Ranking antibody variants against a glyoxalase

The target is a glyoxalase from Pseudomonadota: MFSHIALGSNDLARTKIFYDAIMAVQGAEVMDTSKKPDRLMYIHNGQRIILITPINGQPATCANGETLGLAMTSPEQVDAWHKAGTEHGGVTAEDPPGVRHSPMGDMYLAYLRDPDGNKLCAFYKMP

The starting binder is an antibody Fv: VH: QVQLVQSGAEVKKPGASVKVSCKAFGYTFTDYKMHWVRQAPGQGLEWVGWILPKYGFSNYAQKFQGRVTMTRDTSISTAYMELSRLRSDDTAVYYCARFVSRYNIFDIWGQGTMVTVSS VL: DIQMTQSPSSVSASVGDRVTIACRASESVEDFLNWYQQRPGKAPQLLIYAASTLESGVPSRFSGSGSGTDFTLTINSLQPEDFATYYCQQVLISPYTFGGGTKLEIK

A model of the two together, with the target as the first chain:
């Protein structure tokens, strides 16, 4: 569906510390961006996450109500993702890691805000 | 110097399980994904899945989901692949391979482990 | 899953010949395409990655080209040690599927 998602960063060094940690839990690959130092790039299953200093020179902001969902393979991976994020400059958003019940079945979820306020969700659809 | 050494050949009956080991030498085991690839006799290469040695999380090809389990022991730099409910068409050489994410390559392969499933 | 189709399935050629092997992906894999050589009884060895980049220590008679869905491995001036089976592999989208292989026989 997506080729990429781009999220704003106000400090790429700080952003790298956070995203390296959470992307390692997912098994995403770190792309070489040495030729474009205004960004970081991660790839997983052909889909890219780009963290970029805004081209217009204004501070990066995040839209209220936006969440980037990342599919996980187990509740343990969701917990590891959340722990890695909070240890590396992220903060918990919404409820703590846990089960969310729905008419379509149970999901195991965790939410983080990255250092610039972008909201992320790791989720596993329980069998 | 850098090498992957796999466990020896196995002969199993249908319905049994097999656990293949892959020991890493000469590099930091937890820094690289470990992939598993199999090759039935006279056939091509088939990707099975990967494990993250640092965390123990894994991802499997759909056809193996529910029958394969990948684990590791970081204290001895060893990855494992266990395949259960074996069938005759699981007869293959099973390889482990180191994945280098900077280039998306399988740069170092184990020597292979022959698993034979026969009644 | 991305299907990888190799052709031909086998080829017979003489020392000194130029051989080309084709690999086609069912959807774009960009340049995330690797080539491997497998000698009988041995594990595969990486020849080319990123469609066209030679792995360290690989003779310059090997070359790769293509992007997207259509890729080619070329062996210039075939040598006796090039007797092997060659596989392409896409490494963009899991499962990281292989082509069916091309067996190269030296005659």
């Amino acid at each position: 569906m997506f080729s990429h998602i781009a999220l704003g960063s106000n400090d790429l060094a700080r952003t790298k510390i956070f995203y390296d940690a959470i992307m390692a839990v997912q098994g995403a690959e770190v792309m070489d961006t040495s030729k474009k130092p205004d960004r970081l790039m991660y790839i997983h299953n052909g889909q890219r996450i780009i963290l970029i200093t805004p081209i217009n020179g204004q501070p990066a902001t995040c839209a209220n109500g936006e969440t980037l969902g990342l599919a996980m393979t187990s509740p343990e991976q969701v917990d590891a993702w959340h722990k890695a994020g909070t240890e590396h400059g992220g903060v918990t958003a919404e409820d703590p890691p846990g089960v969310r019940h729905s008419p379509m079945g149970d999901m195991y979820l965790a939410y983080l805000r990255d250092p610039d306020g972008n909201k992320l969700c790791a989720f596993y659809k329980m069998p | 110097q850098v090498q992957l050494v796999q466990s020896g050949a196995e002969v199993k009956k249908p319905g049994a399980s097999v656990k293949v080991s892959c020991k890493a030498f000469g590099y930091t085991f937890t820094d690289y994904k470990m992939h598993w690839v199999r090759q039935a006799p006279g056939q091509g290469l088939e990707w099975v899945g990967w494990i993250l040695p640092k965390y123990g999380f894994s991802n499997y090809a759909q056809k193996f989901q529910g029958r394969v389990t990948m684990t590791r022991d970081t204290s001895i730099s060893t990855a494992y692949m266990e395949l259960s409910r074996l069938r005759s068409d699981d007869t293959a050489v099973y390889y482990c391979a180191r994945f280098v994410s900077r280039y998306n390559i399988f740069d170092i392969w184990g020597q292979g482990t022959m698993v034979t499933v026969s009644s | 899953d991305i299907q990888m189709t190799q052709s031909p399935s086998s080829v017979s050629a003489s020392v000194g010949d130029r051989v080309t092997i084709a690999c086609r992906a069912s959807e774009s894999v960009e340049d995330f395409l690797n080539w491997y050589q497998q000698r009988p009884g041995k594990a595969p060895q990486l020849l080319i990655y990123a469609a066209s980049t030679l792995e360290s220590g690989v003779p310059s008679r090997f070359s790769g080209s293509g992007s997207g869905t259509d890729f080619t491995l070329t062996i210039n001036s075939l040598q006796p040690e090039d007797f092997a089976t060659y596989y392409c592999q896409q490494v963009l989208i899991s499962p990281y599927t292989f082509g069916g292989g091309t067996k190269l026989e030296i005659k």

The site centres on the target's stretch from Ala24 to Asp32, where a helix runs into a loop. It also takes in most of Ile43 to Arg48, the loop residues Thr73 and Ser74, and the helical residues Glu76, Gln77 and Ala80.

Binder residues carry H: for the heavy chain or L: for the light chain, and target residues have no prefix. Numbering is sequential along each chain and follows no antibody scheme. Nothing here is measured: structures and binding effects alike are computed predictions. Each round tests a variant against the current lead, the best design so far.

Problem 1. Does L:S94Y, in CDR-L3, help or hurt predicted binding?

Solution. It helps greatly, and the variant becomes the current lead. The starting design cannot be placed reliably on the target. With the substitution, L:Tyr94 rests against His44 and Asn45 and makes a backbone hydrogen bond to Asn45. The larger side chain plausibly offers a contact surface that serine lacks.

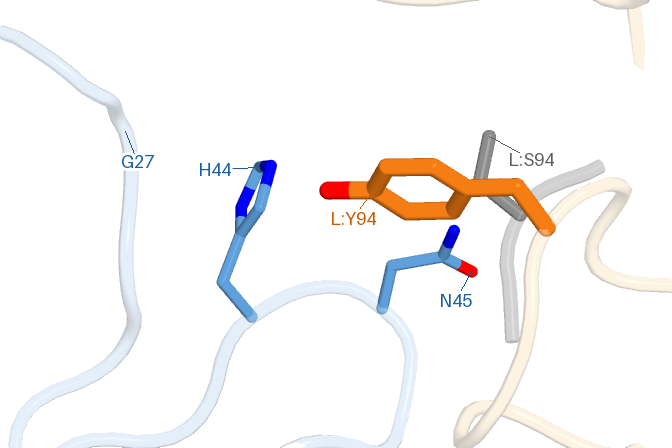
L:S94Y is shown with Gly27, His44 and Asn45, the old side chain in gray, the new one in orange and the target's residues in blue. Here and below, any dashes link polar atoms that lie close in one sampled model; the text goes by what most predictions agree on, which may be fewer bonds.

Problem 2. What is the net effect of H:F99Q/L:Y94T, which alters both CDR3 loops?

Solution. Essentially none is predicted, so the current lead stays. H:Phe99 lies against Glu29, whereas H:Gln99 hydrogen-bonds to it, and H:Ser101 loses its packing there. L:Thr94 gives up the ring's contacts but keeps the backbone bond and adds another hydrogen bond to Asn45. Polar contacts may be making up for lost packing, though the two substitutions cannot be judged separately.

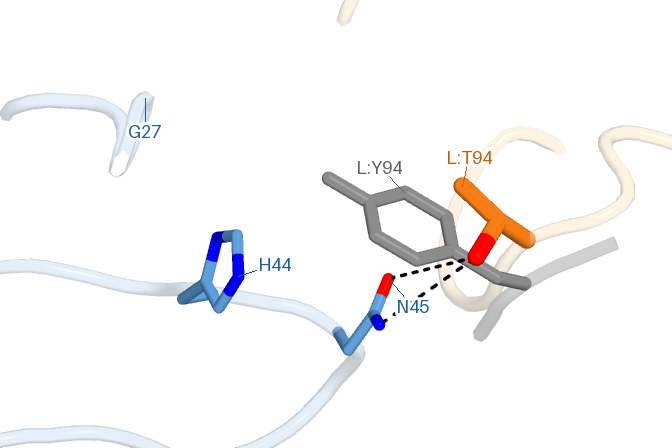
L:Y94T is shown with Gly27, His44 and Asn45.

Problem 3. Compare H:F57K, in CDR-H2, with the current lead: which is expected to bind more tightly?

Solution. The current lead, by far. H:Phe57 nestles among Val25, Glu76, Gln77 and Ala80, spanning two helical segments. With lysine, no dependable binding arrangement emerges. Despite the nearby Glu76, a flexible charged chain appears to be a poor replacement for the ring.

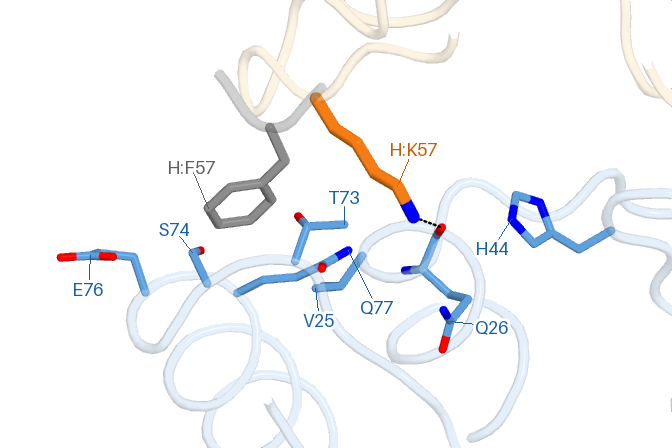
H:F57K is shown among target residues including Val25, Glu76 and Gln77.

Problem 4. Does the uncharged substitution H:F57Q help or hurt?

Solution. It hurts predicted binding badly. The ring is gone from the helical patch, and the binder's placement is again uncertain. Lysine's charge is therefore unlikely to be the whole explanation for the previous round.

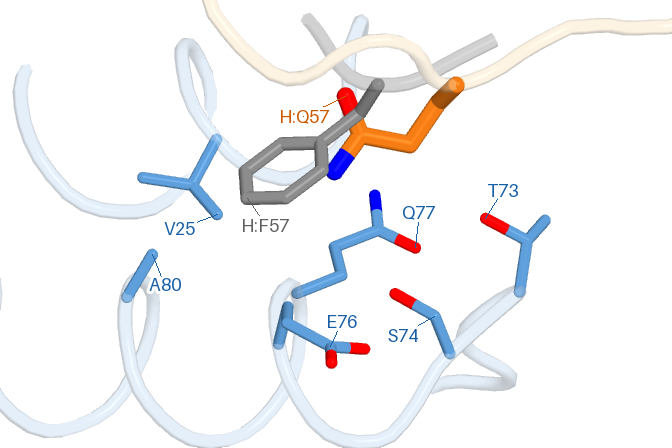
H:F57Q is shown with neighbours including Val25, Glu76, Gln77 and Ala80.

Problem 5. What is the net effect of a shorter amide, H:F57N?

Solution. A large predicted loss, again without a trustworthy model of the complex. Asparagine is small and polar, and probably cannot cover Val25 and Ala80 as phenylalanine does.

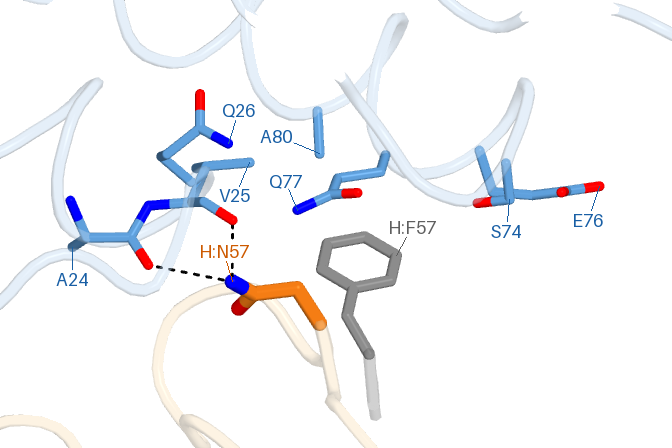
H:F57N is shown near Val25, Glu76, Gln77 and Ala80.

Problem 6. Which should bind more tightly, the H:F57I variant or the current lead?

Solution. The prediction strongly favors the current lead. H:Ile57 still touches Gln77 but loses Val25, Glu76 and Ala80. Hydrophobic character alone seems insufficient, which suggests that the reach and flat shape of the ring matter.

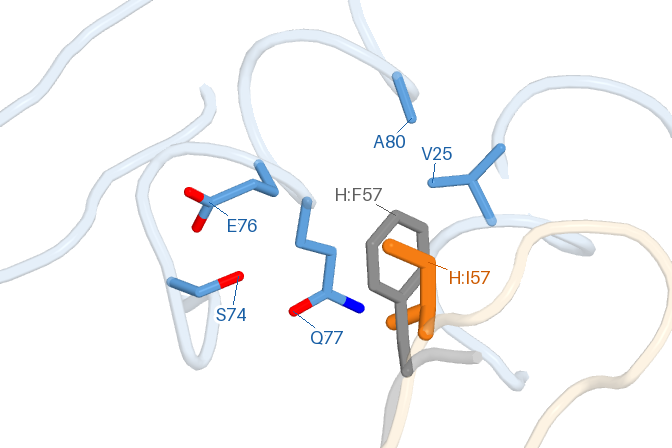
H:F57I is shown with Val25, Ser74, Glu76, Gln77 and Ala80.

Problem 7. Does the CDR-H2 pair H:L52F/H:Y55F help or hurt?

Solution. It hurts in the prediction. H:Leu52 fits against Gly27, while H:Phe52 loses that contact and only grazes Ala24. H:Phe55 keeps the tyrosine's contact with Val25 and adds Ala24. The lost Gly27 contact is a possible cause, but this pair alone cannot assign the blame.

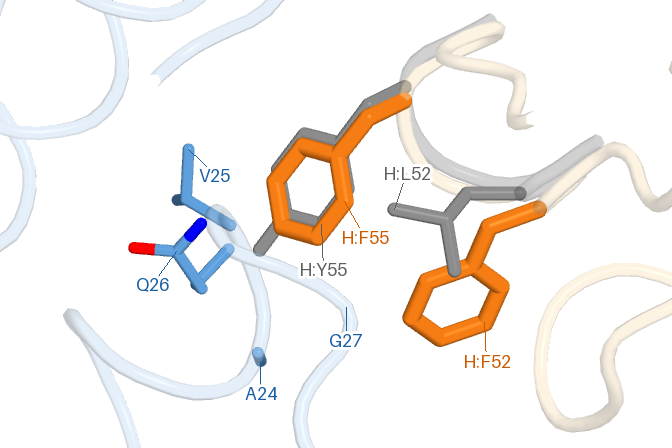
H:L52F/H:Y55F is shown with Ala24, Val25, Gln26 and Gly27.

Problem 8. What is the net effect of H:L52H?

Solution. A large loss in computed binding. Histidine also leaves Gly27 and merely brushes Ala24, and a new contact between H:Tyr55 and Ala24 does not compensate. Glycine has no side chain, so its backbone can be approached closely, and leucine seems to fit there better than either ring.

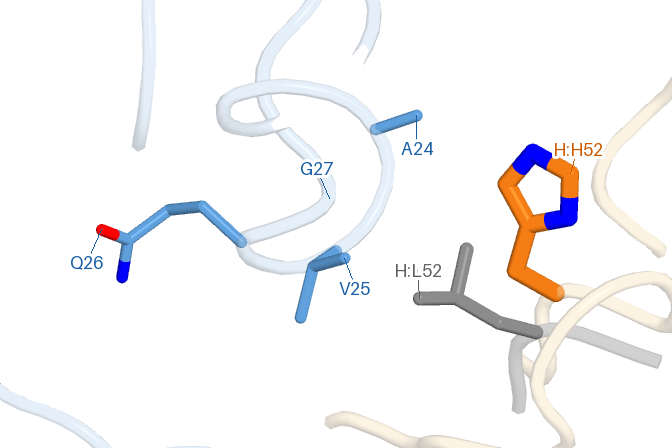
H:L52H is shown beside the target's Ala24 to Gly27.

Problem 9. Compare H:Y55F alone with the current lead: which is predicted to bind more tightly?

Solution. Neither; they look equivalent, and tyrosine stays. Without its hydroxyl, the ring still meets Val25 and also reaches Ala24. The hydroxyl thus appears dispensable, which points to H:L52F as the likely source of the loss in round 7.

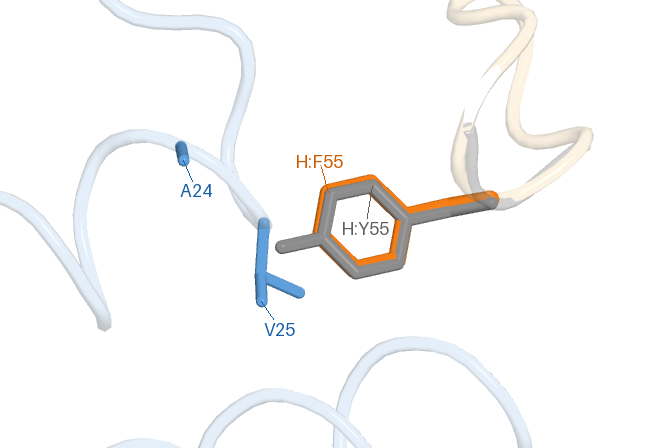
H:Y55F is shown with Ala24 and Val25.

Problem 10. Does H:F57W/L:Y94I help or hurt?

Solution. It is predicted to hurt severely. Both the ring on the helical patch and the ring beside His44 and Asn45 are replaced, and the variant cannot be positioned with confidence. Tryptophan may be too bulky, or isoleucine may suit the Asn45 loop poorly, but this round cannot tell those explanations apart.

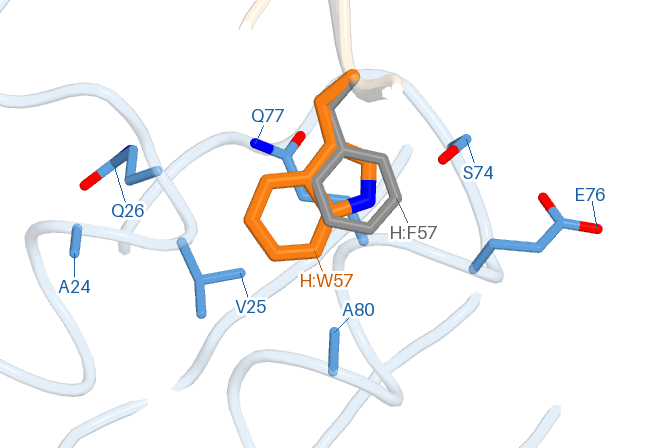
H:F57W, laid onto the earlier design's pose, is shown near Val25, Glu76, Gln77 and Ala80.

Problem 11. What is the net effect of H:R102K/H:I105R, in CDR-H3?

Solution. A predicted gain, and both substitutions join the current lead. H:Arg102 only skims Val30 and Asp32, and H:Lys102 has no lasting contact with the target. Neither does H:Ile105 or the arginine that replaces it. However, H:Tyr103 gains a hydrogen bond to Asp32. The effect may be indirect, through loop shape or added positive charge near an acidic stretch, and the contacts do not single out either substitution.

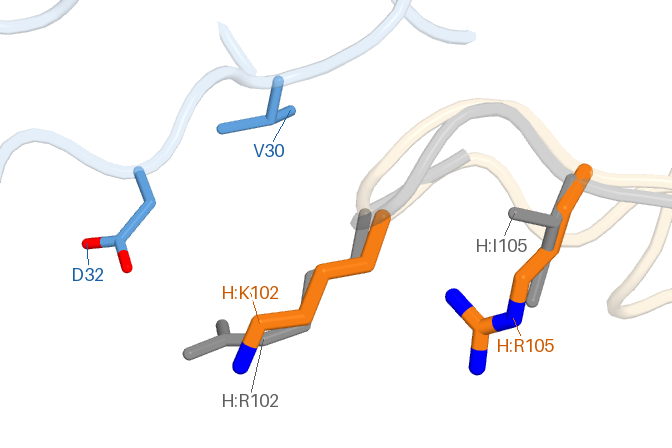
H:R102K/H:I105R is shown with Val30 and Asp32.

Problem 12. Which is expected to bind more tightly, the H:F99H variant or the current lead?

Solution. The current lead. Histidine lies against Glu29 as phenylalanine does and adds a hydrogen bond to it, while H:Lys102 gains a salt bridge with Asp32. H:Ser101 loses its packing against Glu29, but that also happens in round 2 without a net penalty. The contacts leave this loss unexplained, and show that extra polar bonds do not guarantee a better ranking.

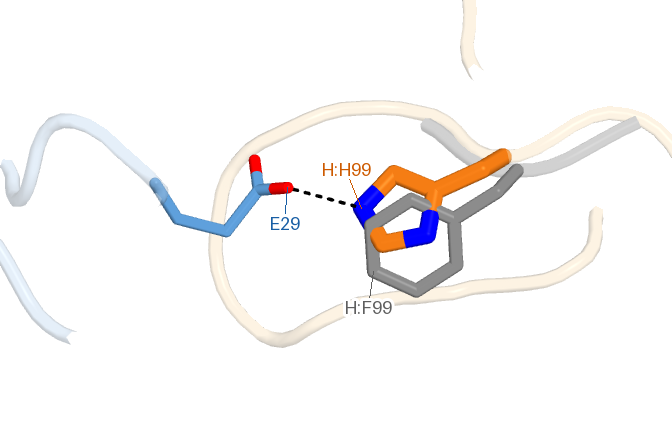
H:F99H is shown with Glu29.

Problem 13. Does H:Y103H, in CDR-H3, help or hurt?

Solution. Neither, by the prediction, so tyrosine is kept. Histidine loses the hydrogen bond to Asp32 and finds no stable contact in its place. That bond therefore seems to contribute little, and is a doubtful explanation for the gain in round 11.

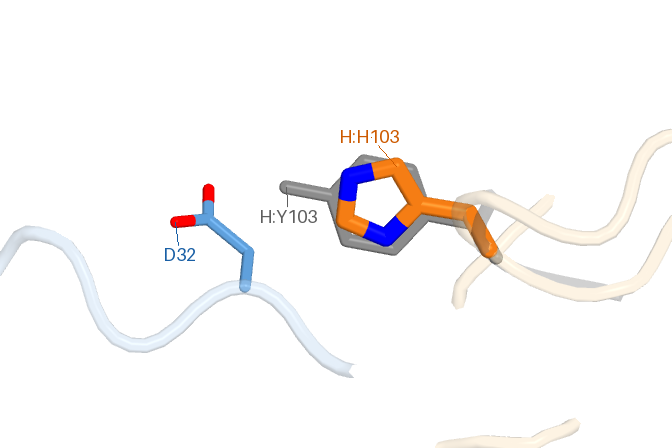
H:Y103H is shown with Asp32.

Problem 14. What is the net effect of H:S58D, in CDR-H2?

Solution. A loss in predicted binding. Serine and aspartate both make only glancing contact with Thr73, so the contacts offer no reason. One possibility is that a negative charge is unwelcome next to H:Phe57, whose patch includes Glu76.

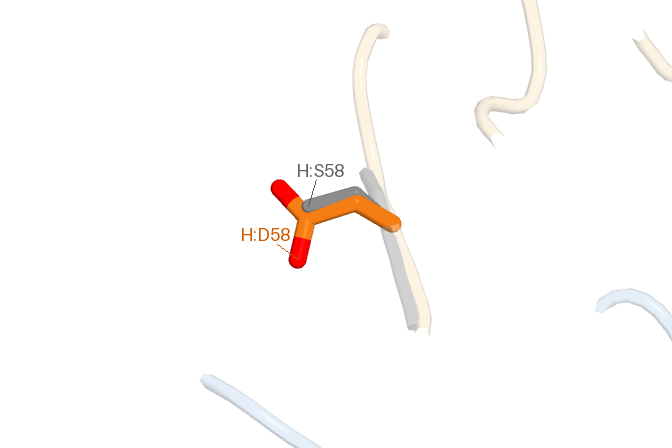
H:S58D is shown with no target residue close enough to be drawn.

Problem 15. Compare H:K33T, in CDR-H1, with the current lead: which is modelled to bind more tightly?

Solution. The current lead, by a wide margin. H:Lys33 lies along Gly27, hydrogen-bonds to its backbone and forms a salt bridge with Glu29. The threonine variant has no reliable placement, probably because its short, neutral side chain has neither the reach nor the charge for these jobs.

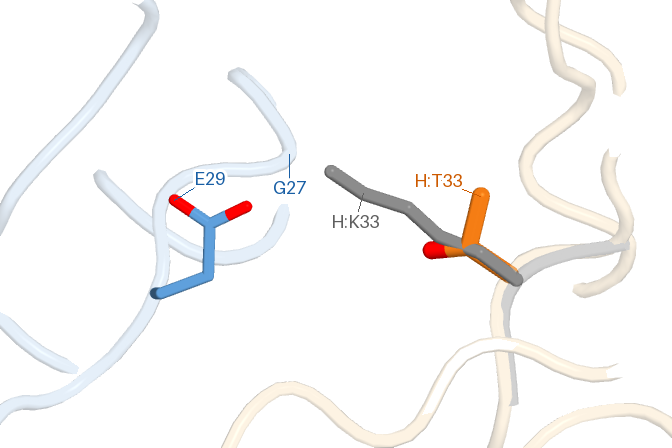
H:K33T is shown with Gly27 and Glu29.

Problem 16. Does H:N104L, in CDR-H3, help or hurt?

Solution. It helps predicted binding, and the variant becomes the current lead. Both asparagine and leucine sit against Glu29, but with leucine present, H:Ser101 trades its packing against Glu29 for a hydrogen bond. Leucine may better suit the glutamate's hydrocarbon stem while leaving the charged tip to polar partners.

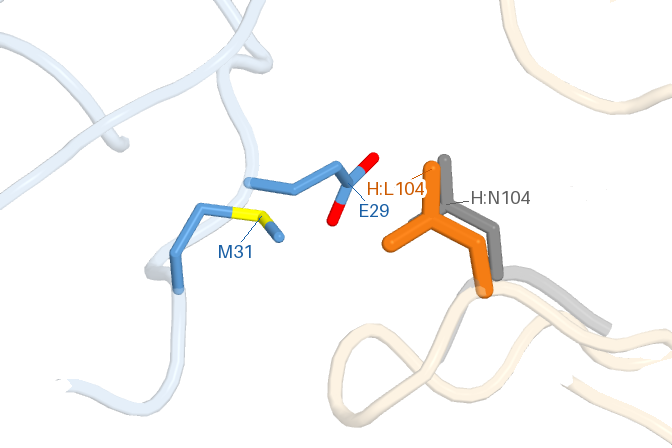
H:N104L is shown with Glu29 and Met31.

The best design of the series carries L:S94Y/H:R102K/H:N104L/H:I105R and ranks far above the start in predicted binding: VH: QVQLVQSGAEVKKPGASVKVSCKAFGYTFTDYKMHWVRQAPGQGLEWVGWILPKYGFSNYAQKFQGRVTMTRDTSISTAYMELSRLRSDDTAVYYCARFVSKYLRFDIWGQGTMVTVSS VL: DIQMTQSPSSVSASVGDRVTIACRASESVEDFLNWYQQRPGKAPQLLIYAASTLESGVPSRFSGSGSGTDFTLTINSLQPEDFATYYCQQVLIYPYTFGGGTKLEIK

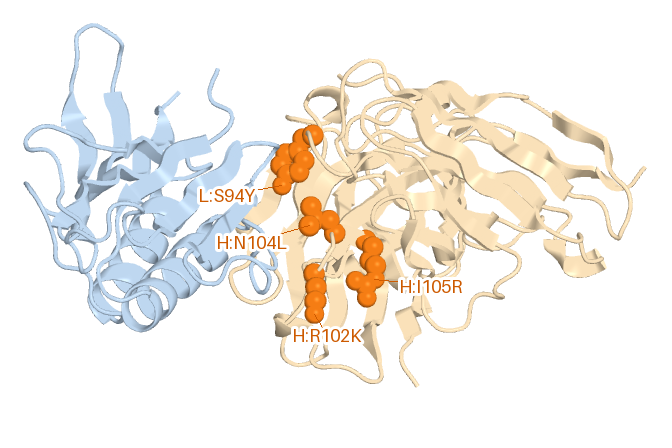
The whole final complex is shown with the target in pale blue, the binder in pale orange and the side chains that differ from the start as orange spheres.

What, then, does this target want from a binder? The predictions favor H:Phe57 on the patch formed by Val25, Glu76, Gln77 and Ala80, the aliphatic H:Leu52 against Gly27, and the long, positive H:Lys33 linking Gly27 with Glu29. Around Glu29 they favor nonpolar packing from H:Phe99 and H:Leu104, accompanied by a hydrogen bond from H:Ser101. At Asn45 they strongly prefer L:Tyr94 to serine, though threonine is tolerated alongside H:F99Q. H:Lys102 and H:Arg105 are favored as a pair, despite lacking steady contacts.

There is some latitude at H:Tyr55, which accepts phenylalanine, and at H:Tyr103, which accepts histidine. Other modelled contacts remain untested: H:Trp50 with Gly27, L:Phe32 with Met31 and Ile43, L:Leu92 with Gly46, and the salt bridge from L:Glu30 to Arg48. The predictions argue against swapping H:Phe57 for a polar or branched aliphatic side chain, putting a ring in place of H:Leu52, trading H:Lys33 for a short neutral residue, replacing H:Phe99 with histidine, or making H:Ser58 acidic.